User: What surface does this 66-residue minibinder cover on its target, a DUF2726 domain-containing protein from Enterobacteriaceae?

Target: MDTKLRQLMSDEELEFFSHLTRLCPEGMIPLARIKLTEFVFPLAEYGTDLFYHDFKELNKLTVPFLIYSFKKKKPVCVIYYLKDNKVGFNDSLESWLENCQISLFKIESPKDLYLNEDFLSVLEGE

Starting binder: NSSSSSFSFSSSSEELHDLVLGYIMEIRQARRAMRRQGGANDHRMQQELRQLMRQLRALLREFFRQ

The predicted pose of the binder on its target:
Amino acid sequence: MDTKLRQLMSDEELEFFSHLTRLCPEGMIPLARIKLTEFVFPLAEYGTDLFYHDFKELNKLTVPFLIYSFKKKKPVCVIYYLKDNKVGFNDSLESWLENCQISLFKIESPKDLYLNEDFLSVLEGE
Amino acid sequence: NSSSSSFSFSSSSEELHDLVLGYIMEIRQARRAMRRQGGANDHRMQQELRQLMRQLRALLREFFRQ
């Protein structure tokens, strides 16, 4: 199989990611393009038909950005950068993340990120 | 470190970002102080918070211009 390099993020997404990096305190790190099933799993028992049905639904999604906390050993929020409008967003995603105590933020510009009190609160752990 | 006075605004992007973070911290401290006082709605405290937010927005405009 022949392969070629693909750019992971657009230049605009890279700029947005750089703001996430500059805002994260020690002990937290932004990550980009993480498959949802790396950190969210169905509650259904592994090996059942319900588990596989639910897993297929979750496995359709890759989140564009998240903030990981080393202290909590989990993501604390997922961020969708909506300037491009057309990210693979699922209407149920917010509730699936809420079940895992992970916040969802929809940000239209890097400046709005600096003005979002709820997001900034997640970075301070309170 | 020794600055020339040849620029009206010559702070580095890092210095400007540090100022932005400083205002964010001050705003958050003001909000916590308002909550500790039982949400008393001291209209003066709310006006001071609005002024801090205006200053932060002005600083962000400058930061994103560079």

Model: Its two helices cover a helical patch running from the target's His19 and Arg22, across Tyr114, Leu115 and Leu120, to the acidic Glu117 and Glu124. All structures and binding effects here are computed, not measured.

User: Binder Glu14 only grazes target Arg22. Does the E14D candidate show enhanced affinity over the starting sequence?

Model: No, predicted affinity is comparable. Asp14 forms a salt bridge with target Arg22, but binder Arg28 loses target Ser121, perhaps offsetting the gain. The start remains the parent sequence.

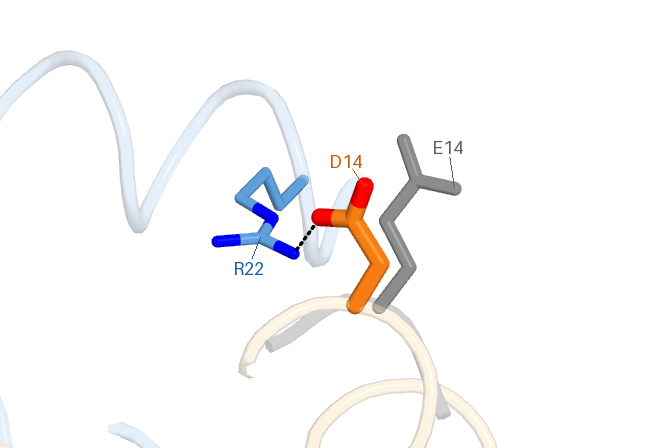
E14D beside target Arg22, with the old side chain gray, the new one orange and target residues blue. Only one of the repeated predictions is pictured each time, with dashes for its possible hydrogen bonds; only those that persist from model to model count as bonds in the text.

User: Binder Val20 rests against target Tyr114. Can you tell me whether V20W damages the interface?

Model: Yes, binding is predicted to suffer, so valine stays. No reliable binding geometry emerges; tryptophan may be too bulky here.

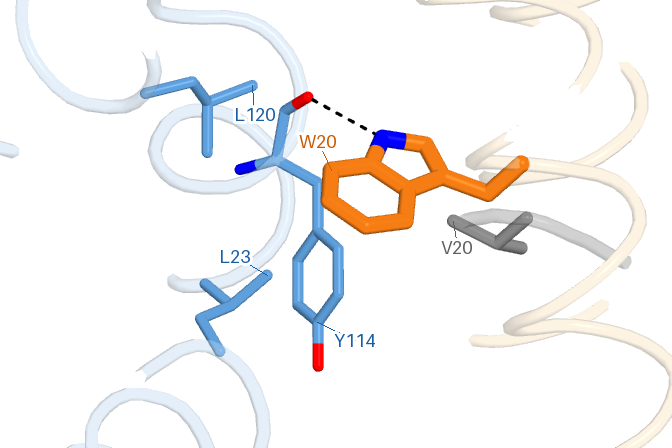
V20W with target Leu23, Tyr114 and Leu120.

User: Binder Met53 has no consistent target contact. Which direction does binding move with M53R?

Model: Sharply upward in the prediction, making this the parent sequence. Arg53 forms a salt bridge with target Glu117, and that charge pairing probably drives the gain. Binder Arg28 and Arg31 also gain hydrogen bonds to the target backbone at Leu120 and Glu117, respectively, while binder Ile24 loses target Tyr114 and Arg28 loses target Ser121.

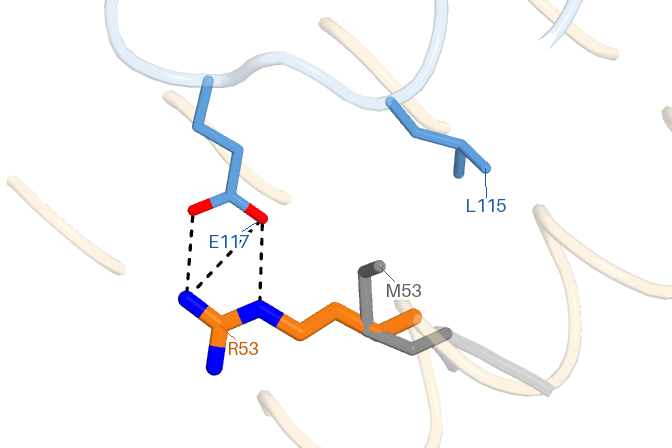
M53R with target Leu115 and Glu117.

User: Predict how affinity shifts with R53F, which replaces the arginine paired with target Glu117.

Model: Downward; predicted affinity drops steeply, and Arg53 is kept. The candidate cannot be placed reliably, plausibly because phenylalanine offers the carboxylate no positive charge.

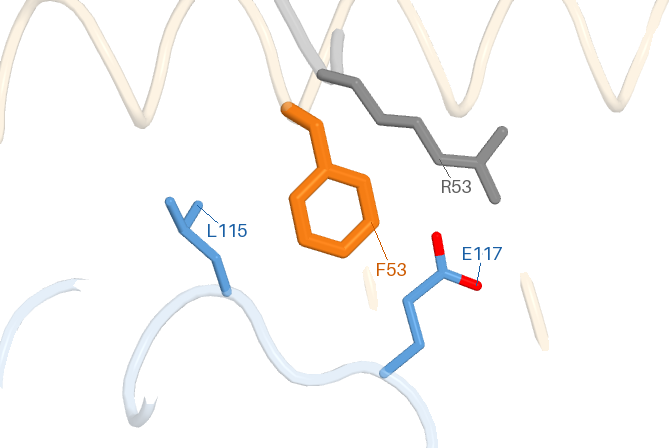
R53F with target Leu115 and Glu117.

User: Binder Phe64 nestles among target His19, Pro110, Lys111 and Tyr114. Does F64M enhance affinity over the parent sequence?

Model: No, predicted affinity is greatly diminished, with no dependable bound arrangement. Methionine is hydrophobic, but its flexible chain probably cannot reproduce the ring's broad, flat packing.

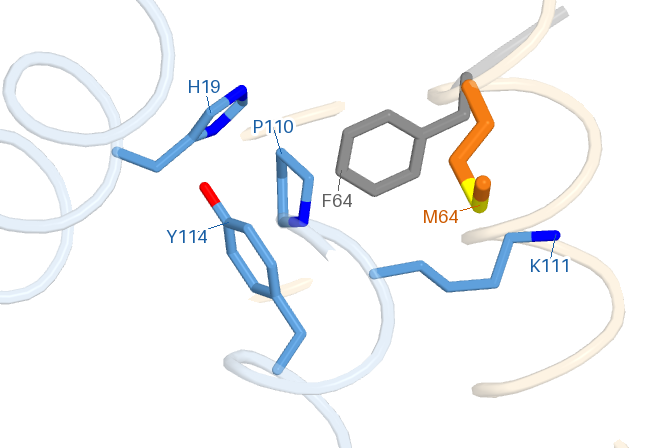
F64M laid onto the parent's pose, with target His19, Pro110, Lys111 and Tyr114.

User: Would F64A, in that same pocket, damage the interface?

Model: Yes, binding is expected to suffer badly, and placement is again uncertain. A methyl group would presumably leave most of the pocket empty. Phe64 stays.

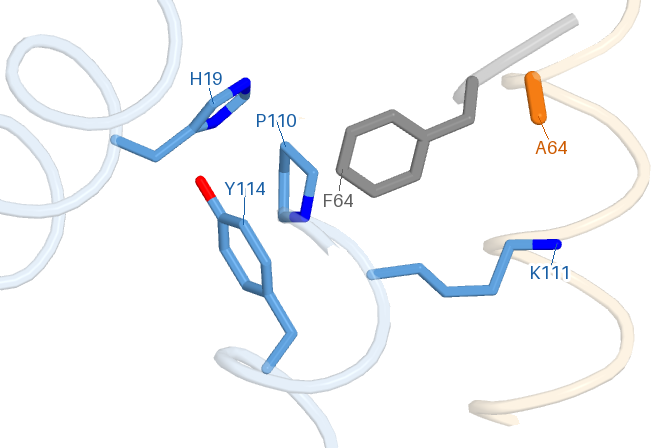
F64A laid onto the parent's pose, with target His19, Pro110, Lys111 and Tyr114.

User: Binder Arg28 hydrogen-bonds to target Leu120's backbone and lies against target Glu124, forming a salt bridge. Which way does binding move with R28L?

Model: Upward, by prediction, so R28L joins M53R in the parent sequence. Leu28 packs against both target residues. Covering the nonpolar Leu120 may be worth more than polar bonds that compete with water.

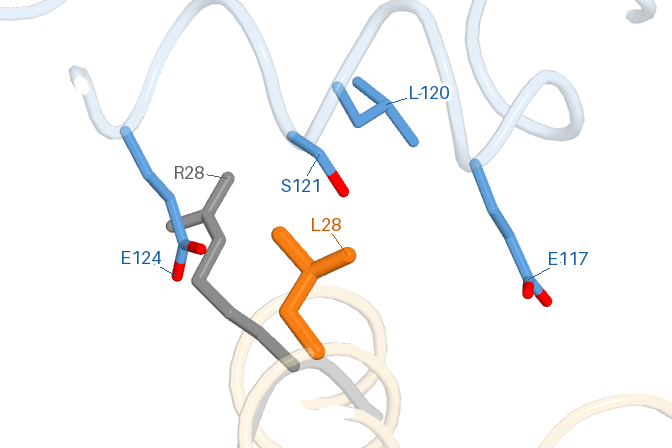
R28L with target Glu117, Leu120, Ser121 and Glu124.

User: Binder His17 touches target Arg22 and Tyr114, hydrogen-bonding to the latter. Predict the direction of the affinity shift with H17Y.

Model: Neither direction; predicted affinity is about unchanged, so histidine stays. Tyr17 touches both partners without the hydrogen bond, and binder Phe63 loses target His19. Ring packing may matter more here than that bond.

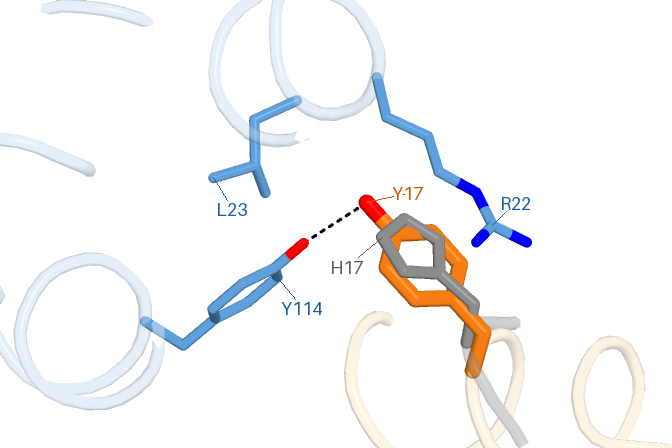
H17Y with target Arg22, Leu23 and Tyr114.

User: Phe9, in a binder loop, has no lasting contact with the target. Does F9L enhance affinity?

Model: No, modelled affinity is comparable, probably because leucine doesn't engage the target either. The change is not kept.

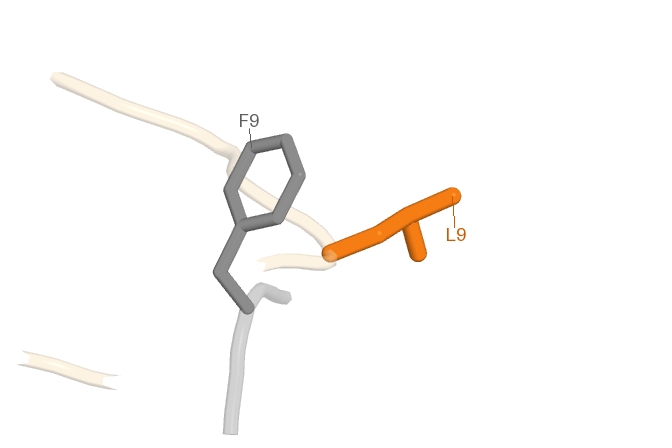
F9L, with no target residue near enough to draw.

User: Binder Met25 just brushes target Glu124. Does M25R damage the interface?

Model: No, binding is predicted to hold. Arg25 finds no stable partner, although binder Leu28 gains contact with target Ser121. Merely placing a positive charge near an acid seems insufficient, and Met25 stays.

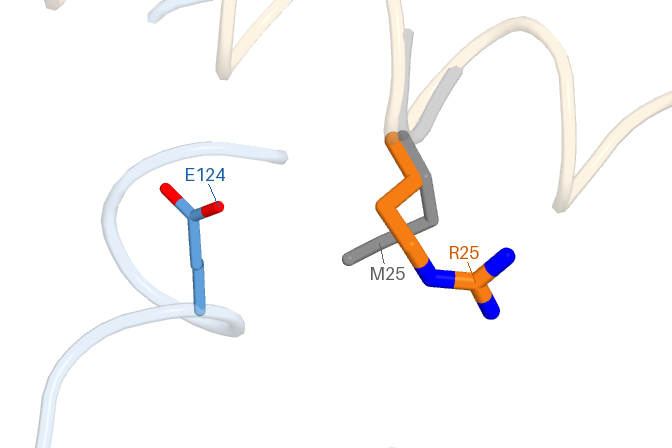
M25R with target Glu124.

User: Binder Gly22 has no regular target partner. Where does binding move with G22A?

Model: Nowhere; the prediction stays about flat. Alanine generally favors helices, but it adds no steady contact here, and the parent sequence stands.

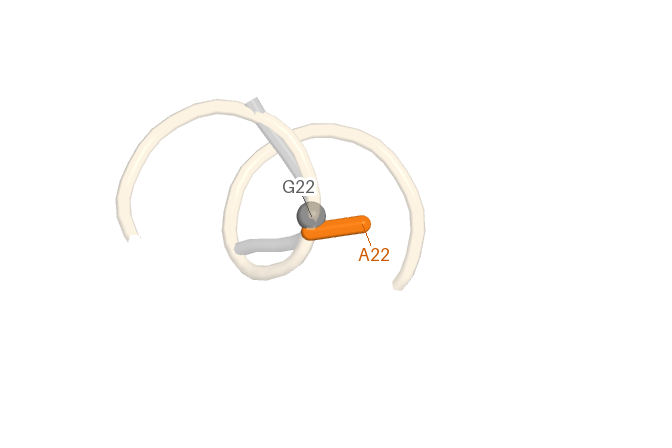
G22A, with no target residue near enough to draw.

User: Binder Arg31 lies against target Glu117, hydrogen-bonds to its backbone, and forms salt bridges with it and target Asp118. Predict how R31Y shifts affinity.

Model: Downward; expected affinity falls sharply, so Arg31 stays. Tyr31 makes only a hydrogen bond to Glu117, and the binder shifts. Its His17 leaves target Arg22 and Tyr114, while its Leu21 and Met25 meet Arg22 and its Ile24 meets Tyr114. The lost salt bridges probably anchor the parent's position.

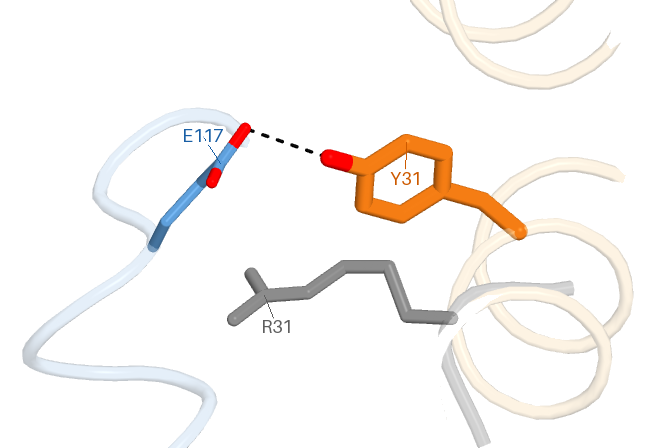
R31Y with target Glu117, the parent binder laid onto the new pose.

User: F64K replaces the binder ring lying among target His19, Pro110, Lys111 and Tyr114. Does this candidate show enhanced affinity?

Model: No, computed affinity is much diminished, and the change is dropped. No convincing complex emerges. Lysine lacks the ring, and partly burying its charge would probably add a further cost.

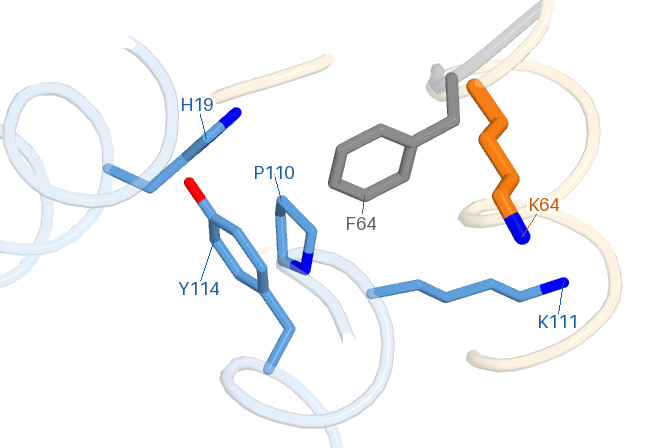
F64K laid onto the parent's pose, with target His19, Pro110, Lys111 and Tyr114.

User: Binder Phe63 leans on target His19. Can you tell me whether F63Y harms the interface?

Model: No, binding is expected to hold. Tyr63 keeps that contact and adds a hydrogen bond to target Arg22, perhaps too exposed to water to give a net gain. Phe63 stays.

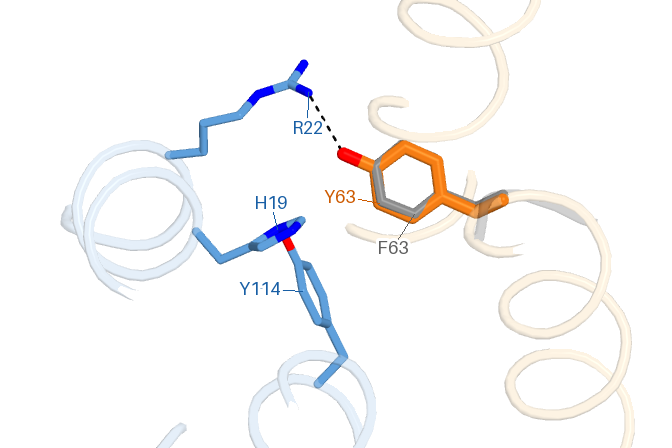
F63Y with target His19, Arg22 and Tyr114.

User: Binder Leu60 sits against target Lys111, Tyr114 and Leu115. Which direction does binding move with L60F?

Model: Steeply downward in the prediction, so leucine stays. Phe60 touches the same residues, while binder Leu56 loses target Leu115 and binder Phe63 gains target Tyr114. These contacts alone don't explain so large a drop, though the bigger ring may fit poorly.

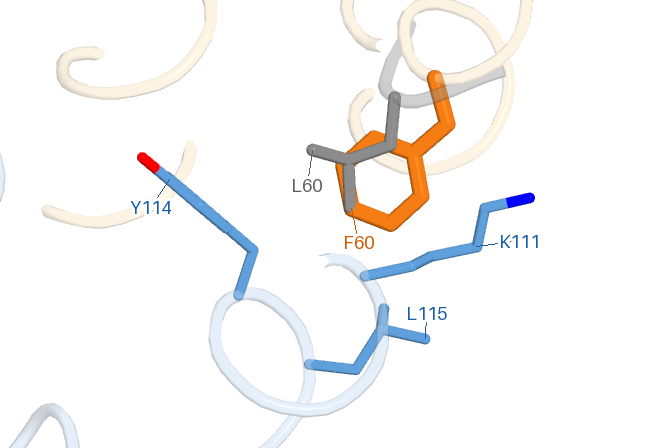
L60F with target Lys111, Tyr114 and Leu115.

User: Predict the shift with L60E, which replaces that leucine beside the same target residues.

Model: Downward; predicted affinity drops greatly, and the parent sequence stands. The binder has no well-defined placement, probably because burying a carboxylate against this largely nonpolar surface is costly.

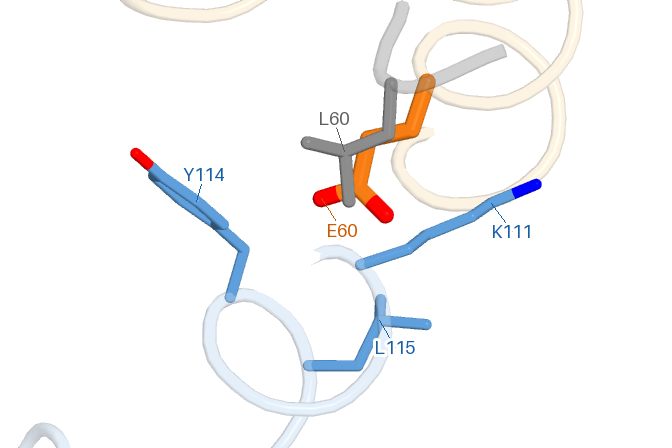
L60E laid onto the parent's pose, with target Lys111, Tyr114 and Leu115.

User: Which design comes out best overall?

Model: The one carrying M53R and R28L, which has a confidently modelled interface and is predicted to bind far better than the start.

Final binder: NSSSSSFSFSSSSEELHDLVLGYIMEILQARRAMRRQGGANDHRMQQELRQLRRQLRALLREFFRQ

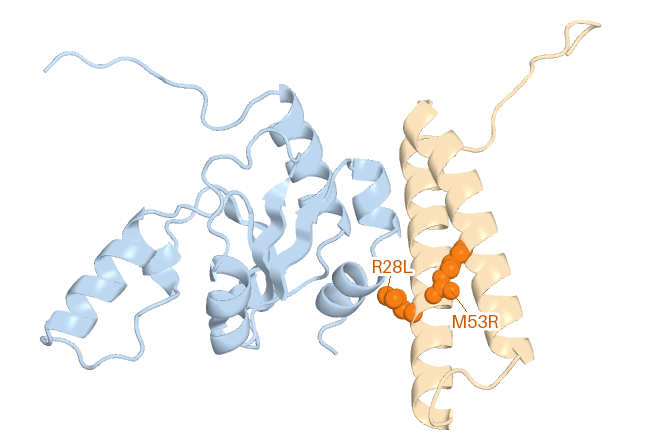
The final complex, with the target pale blue, the binder pale orange and the R28L and M53R side chains as orange spheres.

User: What does this target want from a binder?

Model: The predictions favor closely fitted hydrophobic side chains beside a cluster of positive charge. Binder Phe64 suits the pocket formed by target His19, Pro110, Lys111 and Tyr114. Binder Leu60 suits the surface at target Tyr114 and Leu115, compact Val20 fits beside that tyrosine, and Leu28 covers target Leu120. Arginine is favored at binder positions 31 and 53, both pairing with target Glu117 and the former also with target Asp118.

They argue against replacing those arginines with aromatics, removing the ring at 64, putting bulky rings at 20 or 60, or introducing glutamate at 60. The changes tried at binder positions 9, 14, 17, 22, 25 and 63 make little predicted difference, even when they add a salt bridge or hydrogen bond.